Substitutions in a nanobody against a bacterial rhodanese domain-containing protein

The target is a bacterial rhodanese domain-containing protein, modelled with this sequence: MIKTAGELIAEAQTQINCVDLVSAKTLYENAENPVIIDVREAKNAEKSKLKDSINISRGLIEMKIAKHCPDSETLILTHCGGGGRASLAALTLQKMGYTNVHAITATFDDIKNAFG

The starting nanobody, numbered sequentially along its chain, is: QVQLVESGGGLVQPGGSLRLSCAASGFTLSDYLMIWVRQAPGKGPEWIAYILKLVARIRDDSTKGRFTISRDNAKNTLYLQMTSLKPEDTALYYCARVGGSKERFDYRGPGTQVTVSS

Predicted complex (target, then binder):
């Protein structure tokens, strides 16, 4: 039986910190050096992105994240279009040793409206 | 209905220890971002610690290494273990739940007073 994308994402979400918009914004505003990682493809980020976010496609997160987040304790918020890729990225980052990672499970439109 | 009730405060000498408790009812603690906040007389509220499912952090550098946040899921209770207490730790301490679509803190407790004095 081949596992669906939804089943894989749900499984990942049991192993990570998922946050809604209010929690994400609260964590972001109260951290010293927070980082938001947009794991969508570059083409989507070129059209519209959060002003202070860093775009690293989910498929490249392992190769590129250390340049942006050298400290394992950095608050990292991941987002995508709807939270699925953000959740998979958060799990990968935890496996790499990042200890303060949270996936935002809201849609990009809602995130953009809340963060500006 | 959601309720948060703090306990464990009191008068303690400098260098002493206290363990604060926050008993939650009406929701599962581990599903939410939970925080400890303190408010000293004449000052604004200070967010000192937070806990989620897999992450616990002490926010304030002056309390880092002296305070520990933890949770007992079976008792649905949040804790703040405080050691090496200083007079500047004197404050009303309360726990809060972060969440809801409209409010940053949708529920908080009445708090428990901690007074550090010789």
């Amino acid at each position: 039986m081949i596992k669906t994308a939804g089943e894989l994402i749900a499984e990942a979400q049991t192993q990570i910190n998922c946050v809604d918009l209010v929690s994400a914004k609260t964590l972001y505003e109260n951290a010293e050096n927070p980082v938001i990682i947009d794991v969508r493809e570059a083409k989507n980020a070129e059209k519209s992105k959060l002003k202070d976010s860093i775009n690293i496609s989910r498929g490249l997160i392992e190769m590129k994240i250390a340049k942006h987040c050298p400290d394992s304790e950095t608050l990292i918020l991941t987002h995508c279009g709807g939270g699925g890729r953000a959740s998979l990225a958060a799990l990968t980052l935890q496996k790499m040793g990042y200890t303060n990672v949270h996936a935002i499970t809201a849609t990009f439109d809602d995130i953009k409206n809340a963060f500006g | 209905q959601v309720q948060l009730v703090e306990s464990g405060g009191g008068l303690v000498q400098p260098g002493g220890s206290l363990r604060l408790s926050c008993a939650a009812s009406g929701f599962t603690l581990s599903d939410y971002l939970m925080i400890w906040v303190r408010q000293a007389p004449g000052k604004g509220p200070e967010w000192i610690a937070y806990i989620l499912k897999l992450v616990a952090r002490i926010r304030d550098d002056s309390t880092k290494g002296r305070f520990t946040i933890s949770r007992d899921n079976a008792k649905n209770t949040l804790y703040l273990q405080m050691t090496s207490l200083k007079p500047e730790d004197t404050a009303l301490y309360y726990c809060a739940r972060v969440g809801g679509s409209k409010e940053r803190f949708d529920y908080r407790g009445p708090g428990t007073q901690v007074t550090v004095s010789s």

All structures and outcomes described here are computed predictions that have not been tested by experiment.

The first design makes the substitution L54→V in the nanobody's CDR2, where leucine rests against target Q15 and I16 and forms a backbone hydrogen bond to target N17. The variant is predicted to bind better. Valine keeps that bond and the I16 contact but no longer reaches Q15. Elsewhere, binder K53 and G100 gain backbone hydrogen bonds to target N17 and D20, respectively, and binder D61 is no longer near the like charge of target E32. A shorter side chain may let the loop settle more closely. This design becomes the template, the best so far and the basis for further substitutions.

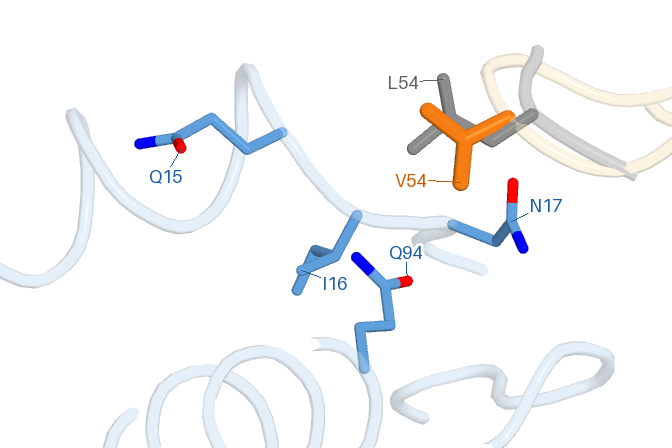
L54→V, with the old side chain in gray, the new one in orange, and target Q15, I16, N17 and Q94 in blue. Only one of the repeated predictions is pictured each time, with dashes for its possible hydrogen bonds; some don't hold up in repeat predictions, and the text doesn't count them.

The second design combines L52→D and K53→Y in CDR2. Binder L52 lies against target N17, to which the K53 backbone is hydrogen bonded. The predicted effect is strongly negative, and the nanobody can no longer be placed reliably on the target. Burying the charge of aspartate where leucine sat could be costly, as could accommodating a bulky tyrosine, but the two effects cannot be separated. Neither substitution is kept.

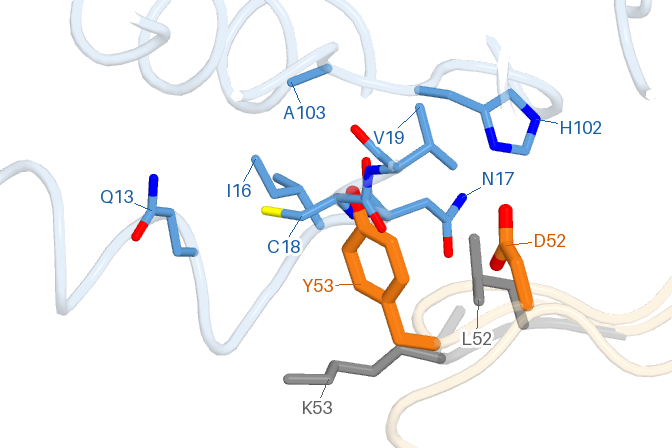
L52→D and K53→Y, overlaid on the template's pose near target Q13, I16, N17, C18, V19 and H102.

In CDR3, V98→D is paired with E103→R. Binder V98 contacts target T26, while E103 only grazes target V22. This design is predicted to bind much worse, with no dependable arrangement of the complex. Aspartate may be poorly tolerated at a nonpolar contact, although the charge reversal at position 103 could also be responsible. The template is unchanged.

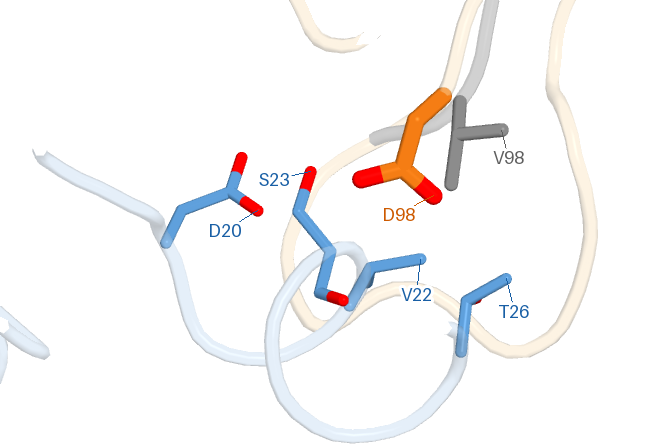
V98→D, overlaid on the template's pose beside target D20, V22, S23 and T26.

The substitution F105→Y adds a hydroxyl group to a CDR3 ring that has no consistent contact with the target. The modelled interface improves. Tyrosine brushes target V22, and binder V55 gains a backbone hydrogen bond to target N17. So light a touch hardly explains the result, and the benefit may be indirect, perhaps through the positioning of CDR3. Y105 joins the template.

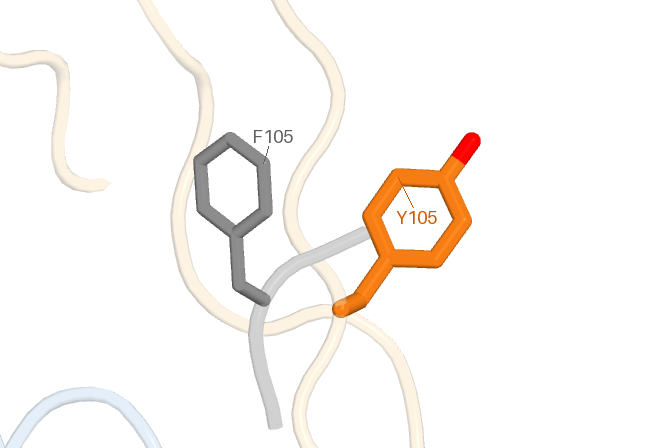
F105→Y, with no target residue close enough to be drawn.

Next, R59→G removes a CDR2 side chain that lies against target N30 and hydrogen bonds to its backbone. Predicted binding is much worse, and the position of the nanobody becomes uncertain. The lost contacts need not be the cause: glycine also makes the backbone more flexible, which could loosen the stretch that supports the rest of CDR2. The template retains R59.

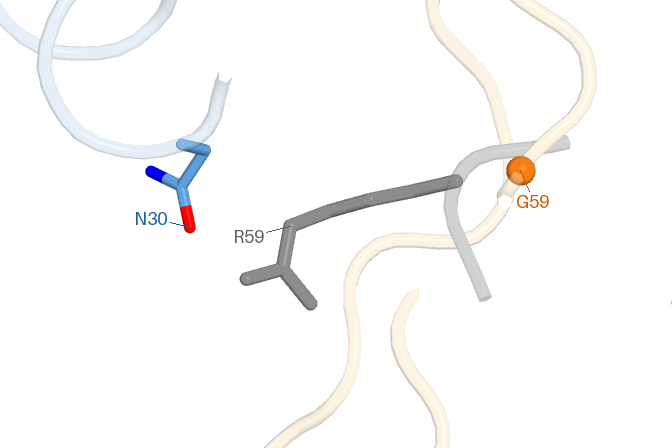
R59→G beside target N30.

The design carrying V55→T exchanges a methyl group for a hydroxyl in CDR2. Valine here touches target N17, N100 and H102, and its backbone hydrogen bonds to N17. The predicted effect is positive. Threonine still sits against N100 and H102, and it forms hydrogen bonds with N17 and with the backbone of target T99. It probably suits this polar patch because it preserves the branched shape of valine while offering the surrounding groups a bonding partner. T55 is carried forward.

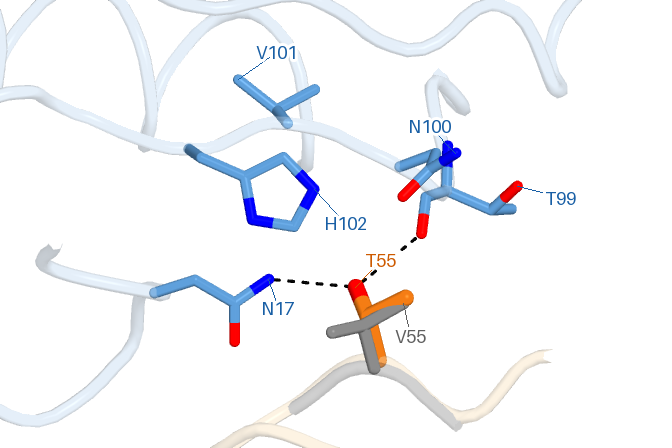
V55→T among target N17, T99, N100, V101 and H102.

With V54→I, the side chain that contacts target I16 grows by one carbon, at a position whose backbone bonds to target N17. The modelled interface deteriorates. Isoleucine keeps both interactions and also presses against target Q15 and N17, so touching more of the target is not necessarily an advantage. Since isoleucine and valine both branch at the beta carbon, the added bulk is the likely difficulty. V54 stays in the template.

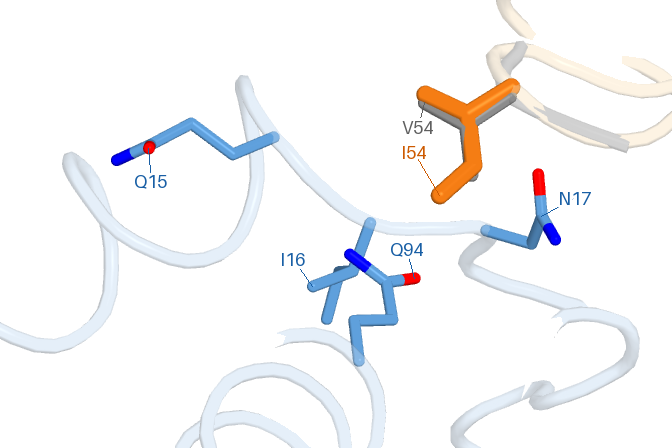
V54→I near target Q15, I16, N17 and Q94.

The substitution V54→L replaces the same valine, with its I16 contact and backbone bond to N17 on the target, by the starting residue. The design is predicted to bind much worse than the template. Leucine keeps these interactions and again reaches target Q15, while binder L52 picks up target V19. However, binder K53 loses its backbone bond to N17, and T55 loses both its bond to the target T99 backbone and its contact with target N100. A larger residue at position 54 seems to push its neighbors out of place, consistent with the first design. Valine is retained.

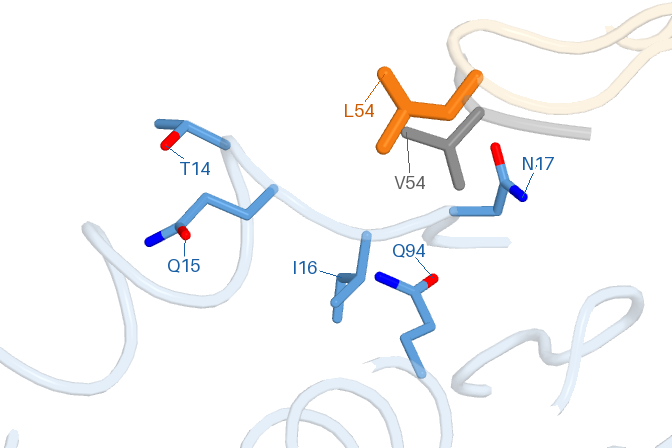
V54→L near target T14, Q15, I16, N17 and Q94.

The following design introduces S30→E in CDR1 and R104→P in CDR3. Neither original residue makes a lasting contact with the target. Together, the substitutions have a positive predicted effect. Binder E30 remains out of contact, whereas P104 now rests on target V22. Proline may supply a small nonpolar surface and stiffen the loop, but both substitutions also make the nanobody's net charge more negative, and neither can be credited alone. Both enter the template.

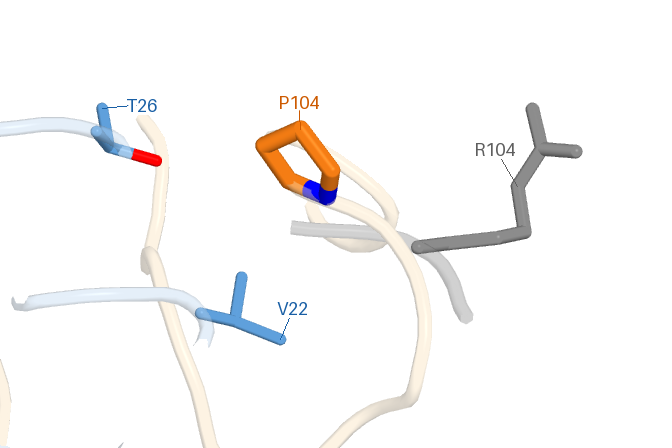
R104→P near target V22 and T26, with the previous binder overlaid on the new pose.

In CDR2, K53→L alters a residue that engages target N17 through a backbone hydrogen bond. The resulting nanobody is predicted to bind worse. Leucine preserves the bond and adds a contact with target T14, but binder R59 loses a hydrogen bond to target N30. These changes do not clearly account for the outcome; possibly the site is exposed enough to favor a flexible, charged residue over a hydrophobic one. The template keeps K53.

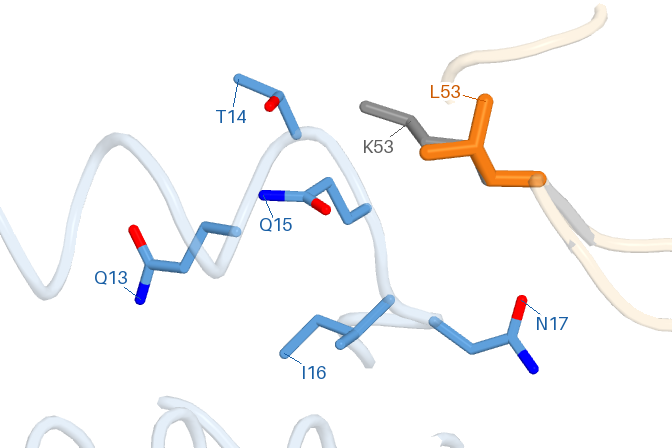
K53→L alongside target Q13, T14, Q15, I16 and N17.

The substitution R57→T shortens a CDR2 side chain that, in the current template, forms a salt bridge with target E73 and leans on target N100. Its predicted effect is negative. Threonine makes no persistent contact with the target, presumably because it has neither the reach nor the positive charge of arginine. The substitution is dropped.

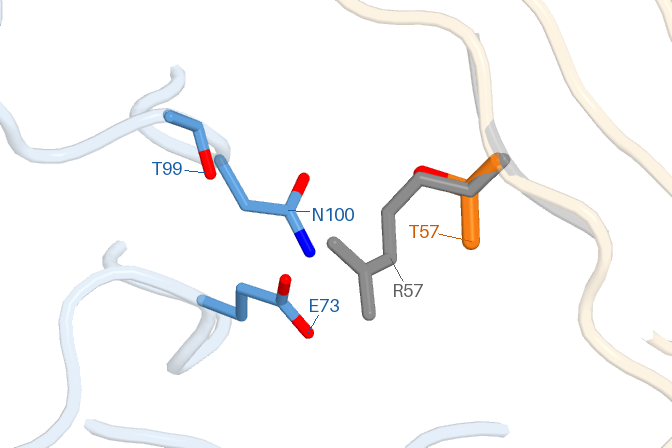
R57→T with target E73, T99 and N100.

Another design applies R59→T. At this stage, binder R59 lies against target N30 and hydrogen bonds to both its side chain and its backbone. Predicted binding is essentially unchanged, even though threonine has no stable contact with the target. The N30 interactions of this position therefore appear dispensable. This supports the idea that glycine does its damage through flexibility, since threonine favors an extended backbone and could maintain the local structure. With no clear gain, the template keeps R59.

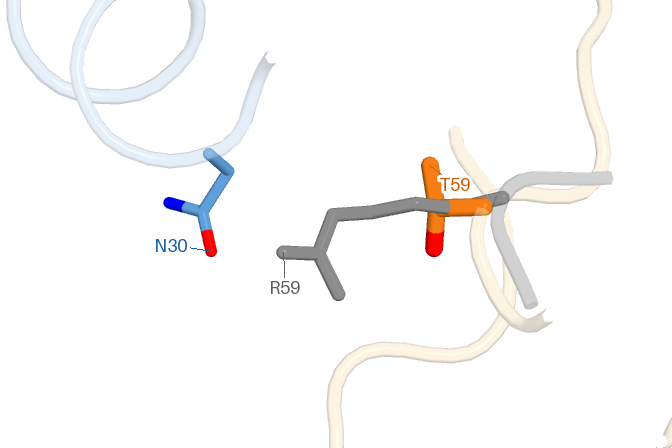
R59→T beside target N30.

The substitutions L33→T in CDR1 and Y50→L in CDR2 are made together. Both original residues contact target L27; L33 also touches target S23, and Y50 hydrogen bonds to target N100. The modelled interface deteriorates sharply, to the point that no trustworthy placement emerges. Shrinking both side chains probably uncovers part of the hydrophobic L27, and leucine cannot replace the hydrogen bond of tyrosine. The share of each substitution is unknown, and neither is adopted.

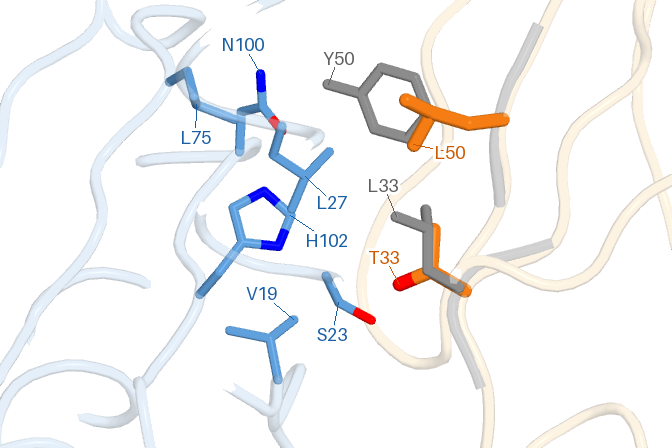
L33→T and Y50→L, overlaid on the template's pose near target V19, S23, L27, L75, N100 and H102.

In CDR3, V98→T changes a residue that now nestles against target V22, S23 and T26 and makes a backbone hydrogen bond to S23. This design is predicted to bind worse. Threonine retains the bond and the contacts with V22 and T26 but no longer fits closely against S23. The exchange that helps at position 55 brings no new hydrogen bond here, so the hydroxyl may give up water without compensation. A preference for nonpolar character would also fit the earlier design containing D98. V98 remains.

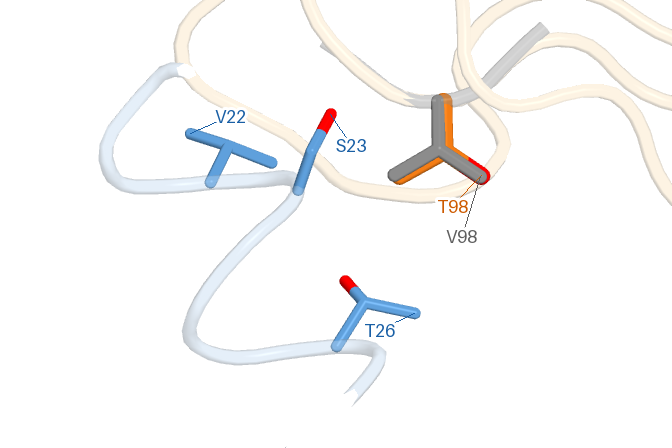
V98→T against target V22, S23 and T26.

The substitution R57→D replaces the arginine that pairs with target E73 and touches target N100. The predicted effect is large and negative, leaving no well-defined binding position. Whereas threonine simply removes the salt bridge, aspartate would also bring a negative charge toward E73. Repulsion is thus a plausible reason for the greater loss, and the template retains R57.

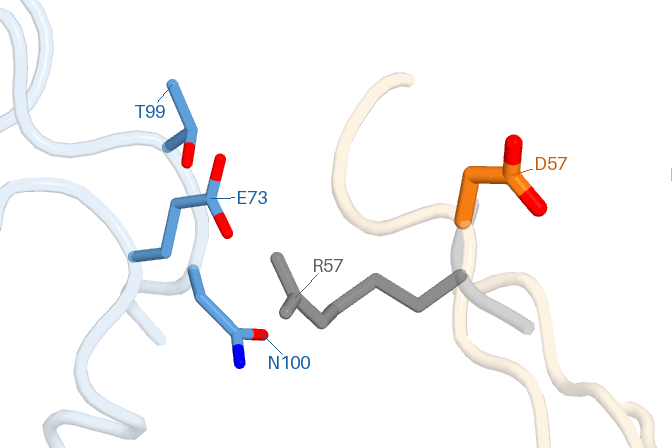
R57→D, overlaid on the template's pose with target E73, T99 and N100.

With R59→Y, an aromatic ring takes the place of the arginine that contacts and hydrogen bonds to target N30. The modelled interface deteriorates markedly. Tyrosine still touches N30 and bonds to its backbone, but the bond to its side chain is gone, and binder framework residue W47 loses contact with target L27. Because threonine is tolerated without touching N30 at all, the likelier cause is that the rigid ring disturbs the neighboring packing. The substitution is not kept.

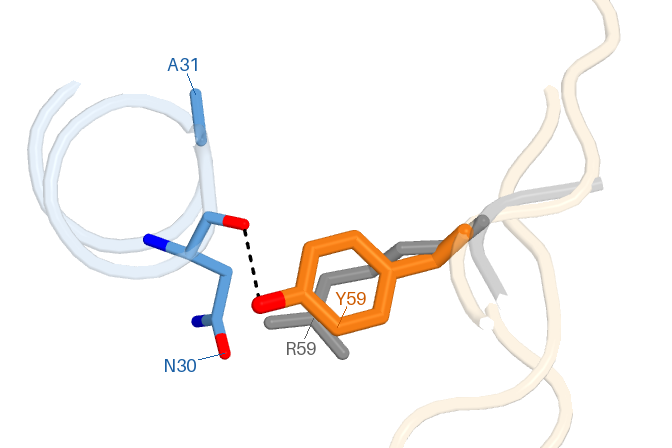
R59→Y beside target N30 and A31.

The best design overall is the template carrying S30→E, L54→V, V55→T, R104→P and F105→Y. It is predicted to bind much better than the starting nanobody, and its interface is modelled with confidence. Its sequence is: QVQLVESGGGLVQPGGSLRLSCAASGFTLEDYLMIWVRQAPGKGPEWIAYILKVTARIRDDSTKGRFTISRDNAKNTLYLQMTSLKPEDTALYYCARVGGSKEPYDYRGPGTQVTVSS

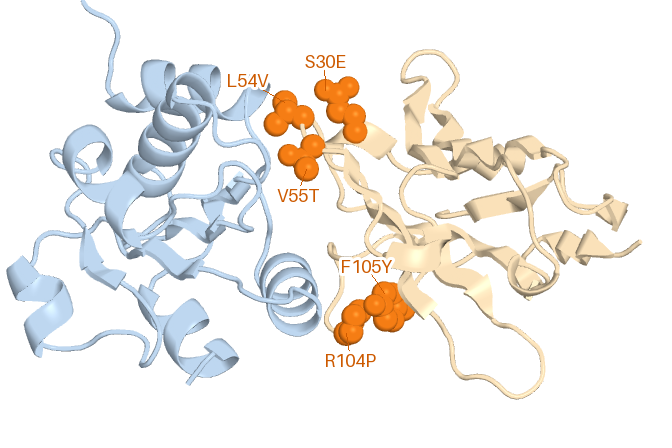
The whole final complex, with the target in pale blue, the binder in pale orange and the side chains that differ from the start as orange spheres.

Against this target, the predictions favor a CDR2 that lies closely along target N17, with binder L52 resting on it and the backbones of K53 and V54 bonded to it. Position 54 does best with compact valine beside target I16, position 55 with threonine bonding to target N17 and T99, and position 57 with a long, positive side chain that reaches target E73.

Along the target helix from V22 to N30, the favored side chains are mostly nonpolar or aromatic. Binder L33, W47 and Y50 gather around target L27, and V98 meets target V22, S23 and T26, while the G100 backbone bonds to nearby target D20. Tyrosine is preferred to phenylalanine at binder position 105, and P104 and E30 are supported as a pair. Position 59 accepts arginine or threonine.

The predictions disfavor larger side chains at binder position 54, leucine at 53, a short or especially an acidic residue at 57, glycine or tyrosine at 59, and a polar residue at 98. They also argue against the combinations D52 with Y53, D98 with R103, and T33 with L50.